The starting design was a 90-residue minibinder directed at 9143_t:CDS:1, a protein from Paraglomus; the target sequence may represent just one domain.

Target: MPKASKNSRKQPTTHTIPKQTTKPDKKSTKEPKRPRSAFLYFCSEKREEVKKQHPSMKLGDTQRVLGEMWRNLSEAEKTPYNKLAVTDKKRYEDEKADKAKH

Starting binder: SSAEEKAHLRRLIRMIERILRMKPKDKLPAMKEAAEFAKKHFDELGESAERIYKAAKKFKERSGLELAIVMLNLMLPMLRKRAKKKLAAQ

Nothing was tested at the bench, so all structures and effects on binding here are computed predictions.

The binder sat on a mostly helical surface through its third and fourth helices. From helix 4, L67, V70, M71, L74, M75 and M78 covered a hydrophobic strip that included the target's V50, M57, V65, M69 and L73, and F59 of helix 3 joined them at V65. Around this strip, the binder's R51 and R82 formed salt bridges with the target's E77, R62 paired with E68, and S63 hydrogen-bonded to R64.

Below, substituted residues always belong to the binder and their contact partners to the target. The starting design served as the current lead until a variant outperformed it.

## Step 1

R51→F/L74→A changed an arginine that bonded to E77 and the N72 backbone, and a leucine resting on E49, V50 and M69. The pair was predicted to be deleterious. F51 lay against S74, while A74 reached only M69. Lost polar bonds, reduced hydrophobic cover or both could have been responsible.

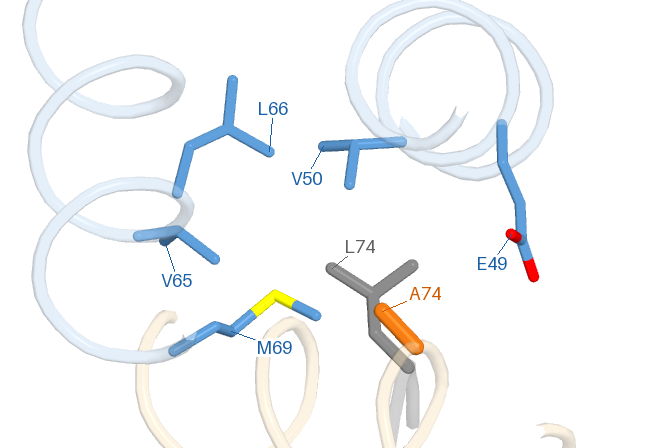
L74→A near the target's E49, V50 and M69, with the old side chain gray, the new one orange and target residues blue. Throughout, dashed lines are the polar contacts of just the one model drawn; a bond that most other predictions lack is treated as absent in the text.

## Step 2

In A55→E/V70→S, the alanine had touched N72 and the valine H54, M57 and V65. The prediction was deleterious. E55 sat close to the similarly charged E68, and S70 kept only H54. A small polar serine probably covered the hydrophobic M57 and V65 poorly, though charge repulsion may have contributed.

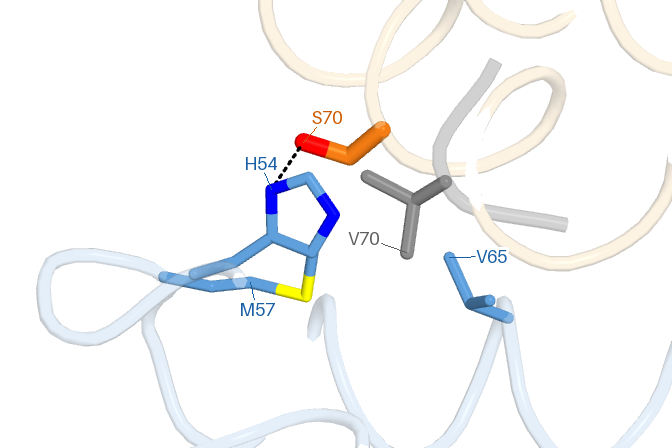
V70→S with the target's H54, M57 and V65.

## Step 3

R51→K/A55→H altered two neighbors of N72, one of them also paired with E77. The effect was predicted to be neutral. K51 merely grazed N72, but H55 hydrogen-bonded to E68 and the binder's R82 picked up the N72 backbone. Gains plausibly offset losses.

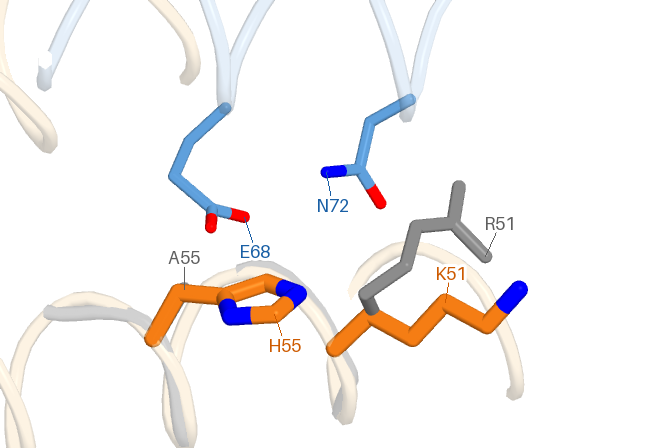
R51→K/A55→H by the target's E68 and N72, with the old binder overlaid on the new pose.

## Step 4

A55→E/N73→D replaced the alanine beside N72 and an asparagine that brushed E49, Q53 and H54. This too was predicted to be neutral. E55 again approached E68, while D73 hydrogen-bonded to H54 and the binder's R82 to the N72 backbone. Glutamate was tolerated here, casting suspicion on the serine in step 2, although the new bonds could have masked a cost.

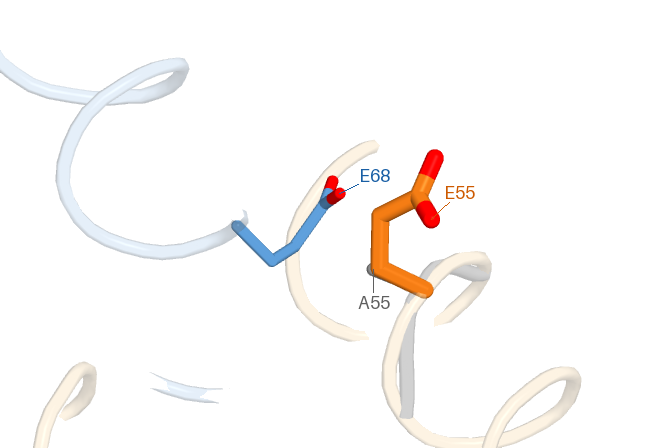
A55→E beside the target's E68, with the old binder overlaid on the new pose.

## Step 5

L67→F/V70→I enlarged two residues that shared M57 and V65, with L67 also meeting D61 and V70 meeting H54. The combination was predicted to be deleterious. Both lost V65 while keeping their other partners. Extra bulk may have kept helix 4 from settling against the target.

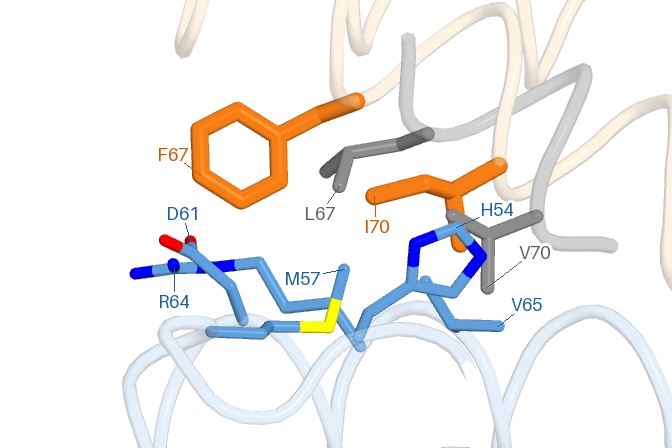
L67→F/V70→I among the target's H54, M57, D61 and V65.

## Step 6

S63→D/N73→L exchanged the serine bonded to R64 and the asparagine near E49, Q53 and H54. A deleterious effect was predicted. D63 made a salt bridge with R64, L73 scarcely met H54, and the binder's L74 lost E49. These contacts did not clearly explain the result, but adding a salt bridge was no guarantee of improvement.

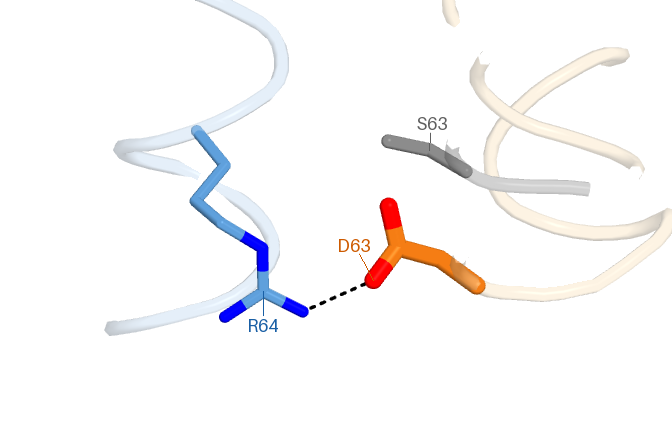
S63→D next to the target's R64.

## Step 7

R62→M/V70→I changed the arginine paired with E68 and the valine on H54, M57 and V65. The outcome was predicted to be neutral. M62 only skimmed R64 and I70 again missed V65, but the binder's S48 gained hydrogen bonds to N72. The R62 salt bridge seemed replaceable, and phenylalanine became the likelier problem in step 5.

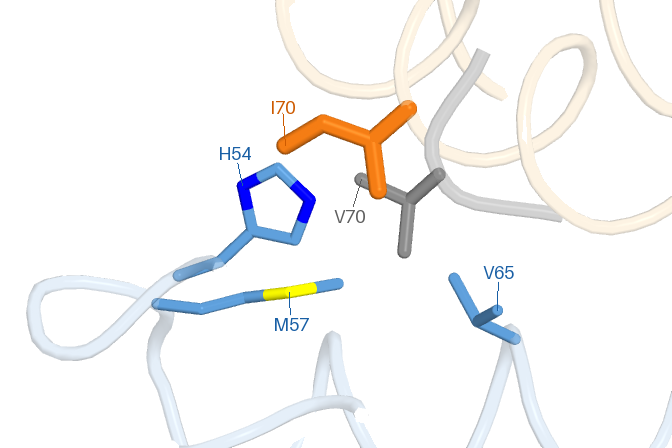
V70→I facing the target's H54, M57 and V65.

## Step 8

F59→L/L74→Q substituted the ring lying on V65 and E68 and the leucine on E49, V50 and M69. Together they were predicted to be beneficial, and the variant became the current lead. L59 kept both partners and added R64; Q74 retained M69 and hydrogen-bonded to Q53. Elsewhere, the binder's K58 paired with E68, I52 met N72 and E66 met M57.

Glutamine may have suited this boundary between hydrophobic and polar surface, since it can both pack and bond, whereas alanine offers little of either. The smaller residue at 59 could equally have improved the fit.

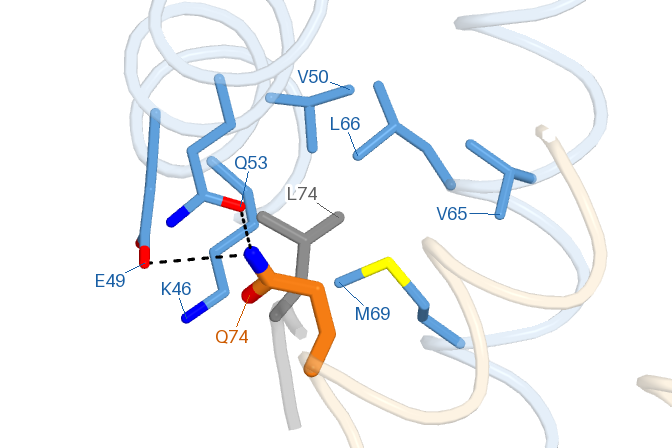
L74→Q amid the target's E49, V50, Q53 and M69.

## Step 9

In the new lead, R51 bonded to the R71 backbone and A55 lightly touched E68 and N72. R51→H/A55→Y was predicted to be strongly deleterious. H51 lost the bond, and Y55 lay on E68, which separated from the binder's K58 and L59. The large ring may have displaced useful neighbors.

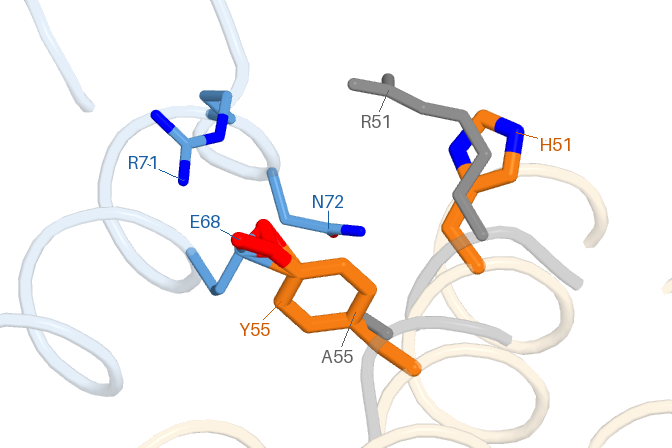
R51→H/A55→Y near the target's E68, R71 and N72.

## Step 10

E66→D/M71→I changed a glutamate that bonded to H54 and rested on M57, and a methionine spanning E68, M69 and N72. The model predicted a deleterious result. D66 found no stable partner, probably being too short. The branched I71 traded N72 for V65, and the binder's S63 lost its bond to R64.

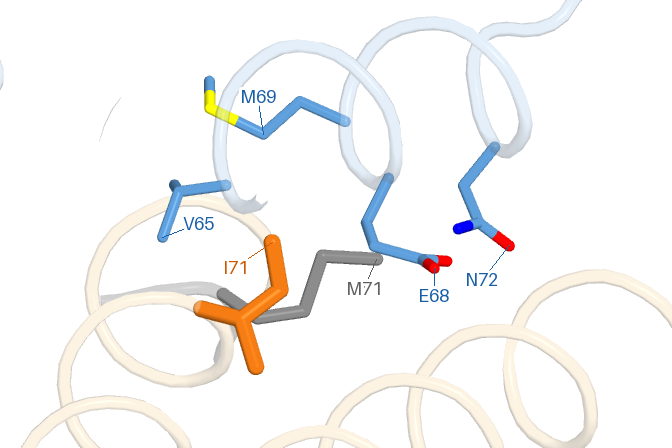
M71→I against the target's V65, E68, M69 and N72.

## Step 11

K58→M/L67→G replaced the lysine paired with E68 and the leucine on M57 and D61. This was predicted to be beneficial and became the current lead, retaining L59 and Q74. M58 lay along E68, and G67 made only faint contact with M57 and V65. The binder's S63 gained a hydrogen bond to D61, and R62 rested against R64 despite their like charges.

Removing a side chain at 67 may have let the helices settle closer, consistent with the poor showing of phenylalanine there. Neither substitution was tested alone, however.

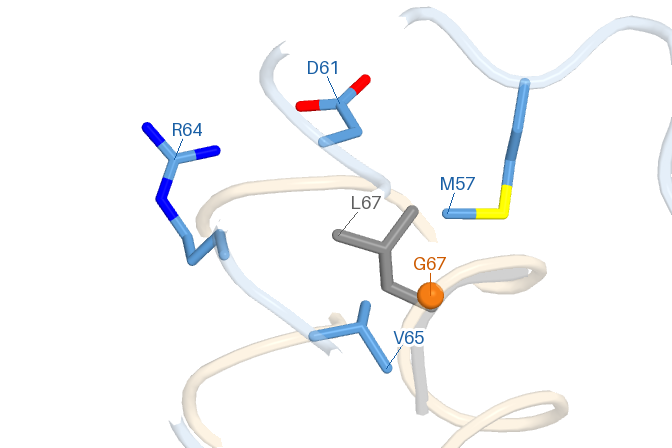
L67→G opposite the target's M57, D61, R64 and V65.

## Step 12

E66→Q/I69→R involved the glutamate on H54 and M57 and an isoleucine with no lasting target contact. The pair was predicted to be strongly deleterious. Q66 lost the hydrogen bond and hardly reached H54, which R69 now touched. The histidine may have favored a carboxylate partner, or the arginine may have intruded.

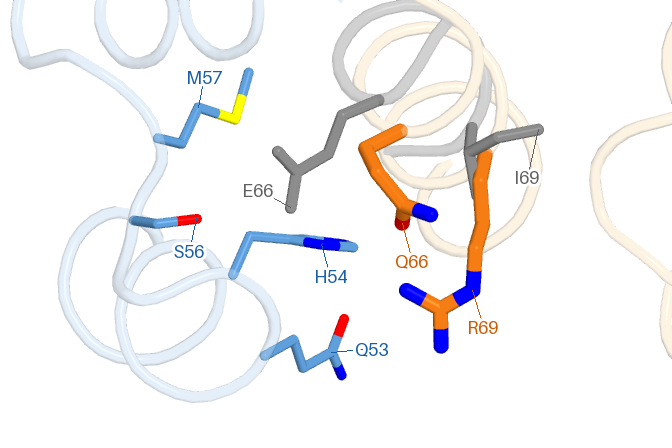
E66→Q/I69→R around the target's Q53, H54 and M57.

## Step 13

L59→F/E66→L restored the original ring in place of the leucine on R64, V65 and E68, and removed the glutamate bonded to H54. The prediction was again strongly deleterious. F59 shifted to D61 and V65, L66 had no consistent contact, and the binder's S63 lost its bond to R64. Both a poorer fit and the missing H54 bond were plausible causes.

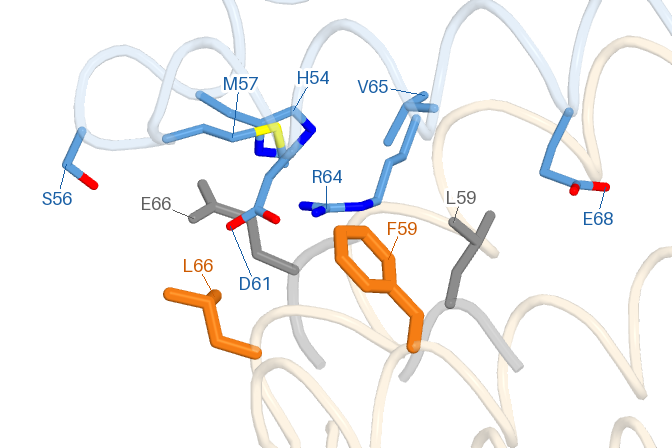
L59→F/E66→L with the target's H54, M57, D61, R64, V65 and E68.

## Step 14

M58→Q/S63→N altered the methionine along E68 and the serine bonded to both D61 and R64. A large deleterious effect was predicted. Q58 no longer held the target, and N63 kept only D61. Serine's compact hydroxyl may have fitted between the opposite charges better than aspartate or asparagine, though losing M58 could also have mattered.

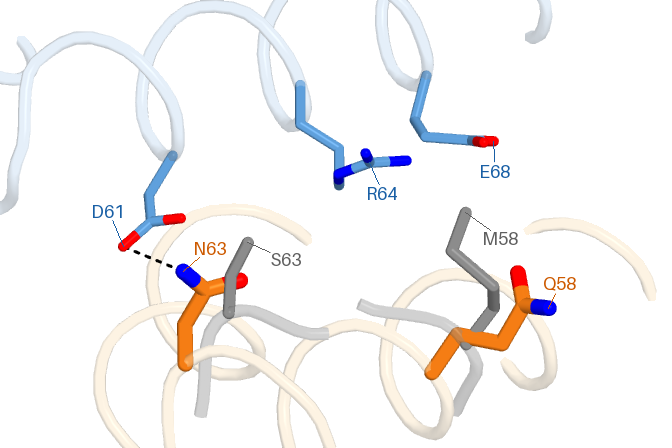
M58→Q/S63→N by the target's D61, R64 and E68.

## Step 15

R62→E/E66→K reversed the charges of the arginine beside R64 and the glutamate on H54 and M57. It was predicted to be strongly deleterious. E62 formed a salt bridge with R64 but approached the acidic D61, and K66 touched H54 without bonding. The binder's M58 also lost E68. The new ion pair apparently could not repay these losses.

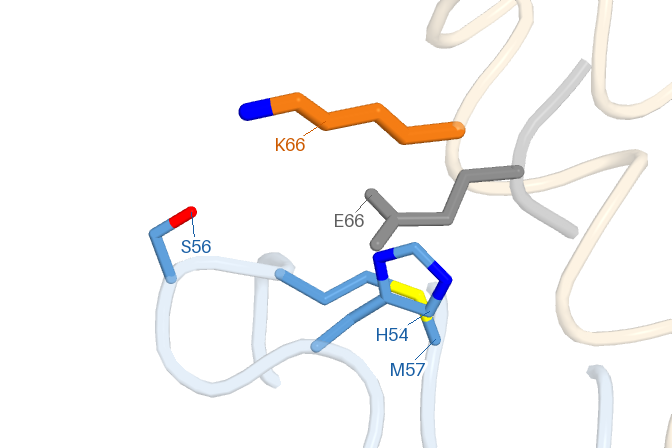
E66→K near the target's H54, S56 and M57.

## Step 16

L59→F/R62→K changed the leucine on R64, V65 and E68 and the arginine against R64. The outcome was predicted to be strongly deleterious. No reliable binding pose emerged, so contacts offered no explanation. Phenylalanine, shared with step 13, was a suspect, but lysine could not be excluded.

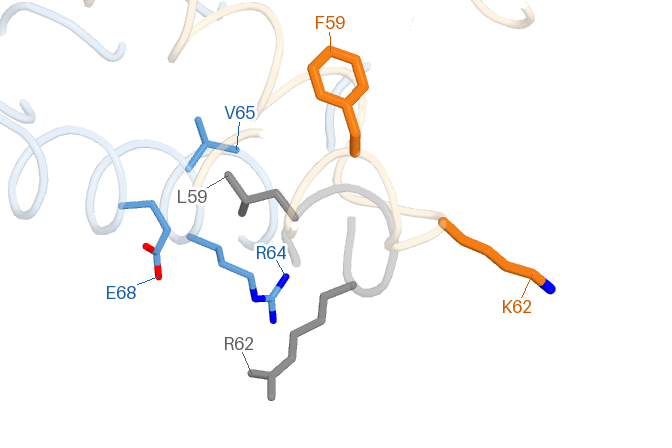
L59→F/R62→K overlaid on the lead's pose, with the target's R64, V65 and E68.

## Step 17

R62→E/E66→L revisited the arginine at R64 and the glutamate at H54 and M57. These were predicted to be strongly deleterious. E62 paired with R64 and L66 lay on both H54 and M57, while the binder's Q74 switched its hydrogen bond from E49, its partner in this lead, to Q53. Every replacement of E66 had lost the H54 bond, suggesting that packing could not stand in for it.

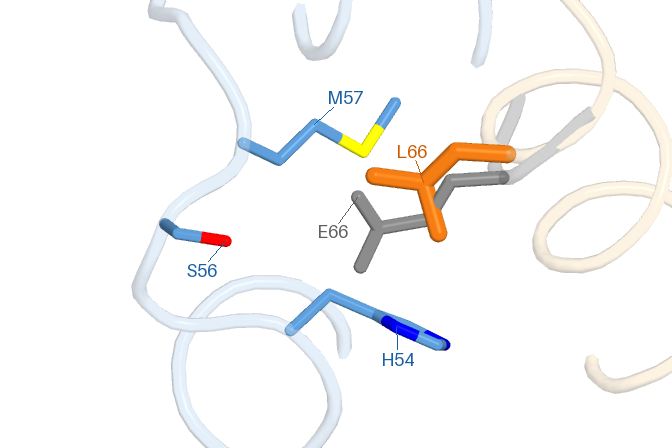
E66→L against the target's H54, S56 and M57.

## Step 18

M71→Q/R82→Q replaced the methionine across E68, M69 and N72 and the arginine bonded to E77 and the N72 backbone. The predicted effect was strongly deleterious. Q71 made only glancing contacts and Q82 none that persisted. The variant probably suffered from weakening the hydrophobic center and a polar anchor together.

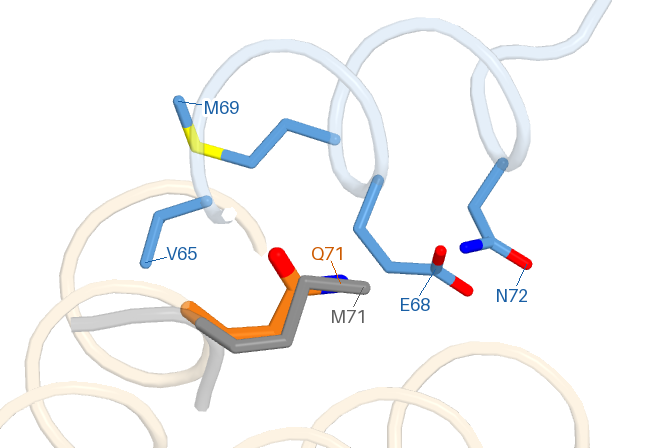
M71→Q over the target's V65, E68, M69 and N72.

## Step 19

M71→R/M78→I changed the same central methionine and another that lay on L73 and E77. This pair was predicted to be strongly deleterious, and the model could not place the binder with confidence. Burying a charge beside M69 was a plausible cause, though unconfirmed without a pose.

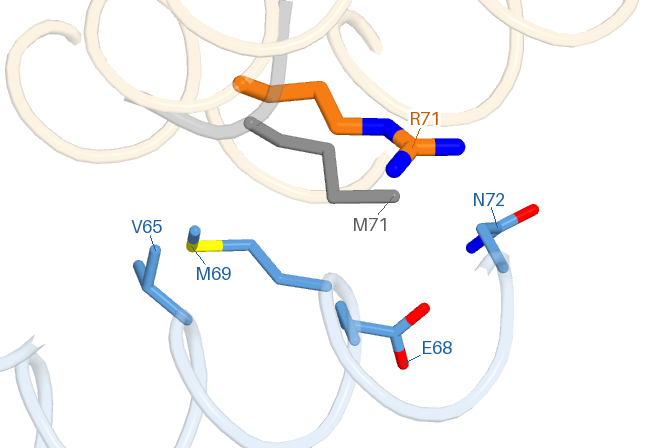
M71→R with the target's V65, E68, M69 and N72.

## The final design

The best design came from step 11 and carried K58→M/F59→L/L67→G/L74→Q. Collectively these were predicted to be strongly beneficial relative to the start, with a confidently modelled interface.

Final binder: SSAEEKAHLRRLIRMIERILRMKPKDKLPAMKEAAEFAKKHFDELGESAERIYKAAKMLKERSGLEGAIVMLNQMLPMLRKRAKKKLAAQ

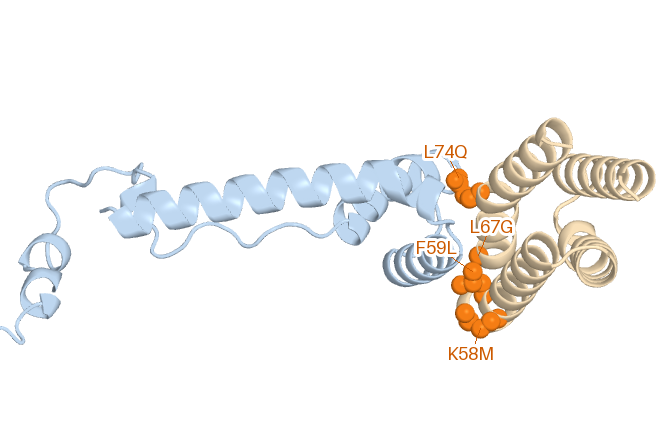
The final complex, with the target pale blue, the binder pale orange and side chains differing from the start as orange spheres.

## What this target wants

The predictions favored a hydrophobic center of modest bulk: the binder's L59 and V70 over the target's V65, flexible M71 and M75 over M69, and M78 over L73. They also favored methionine at 58 along E68, and glycine at 67.

Around that center, they favored polar side chains of the right reach: the binder's S63 between the target's D61 and R64, E66 at H54, Q74 near E49 or Q53, and R82 at E77 and the N72 backbone.

They disfavored variants with large aromatic rings at 55, 59 or 67, polar or branched residues at 71, serine at 70, or any tested replacement of S63 or E66. New salt bridges to R64 never accompanied a predicted gain. Because substitutions always came in pairs, each single-position preference remained an inference.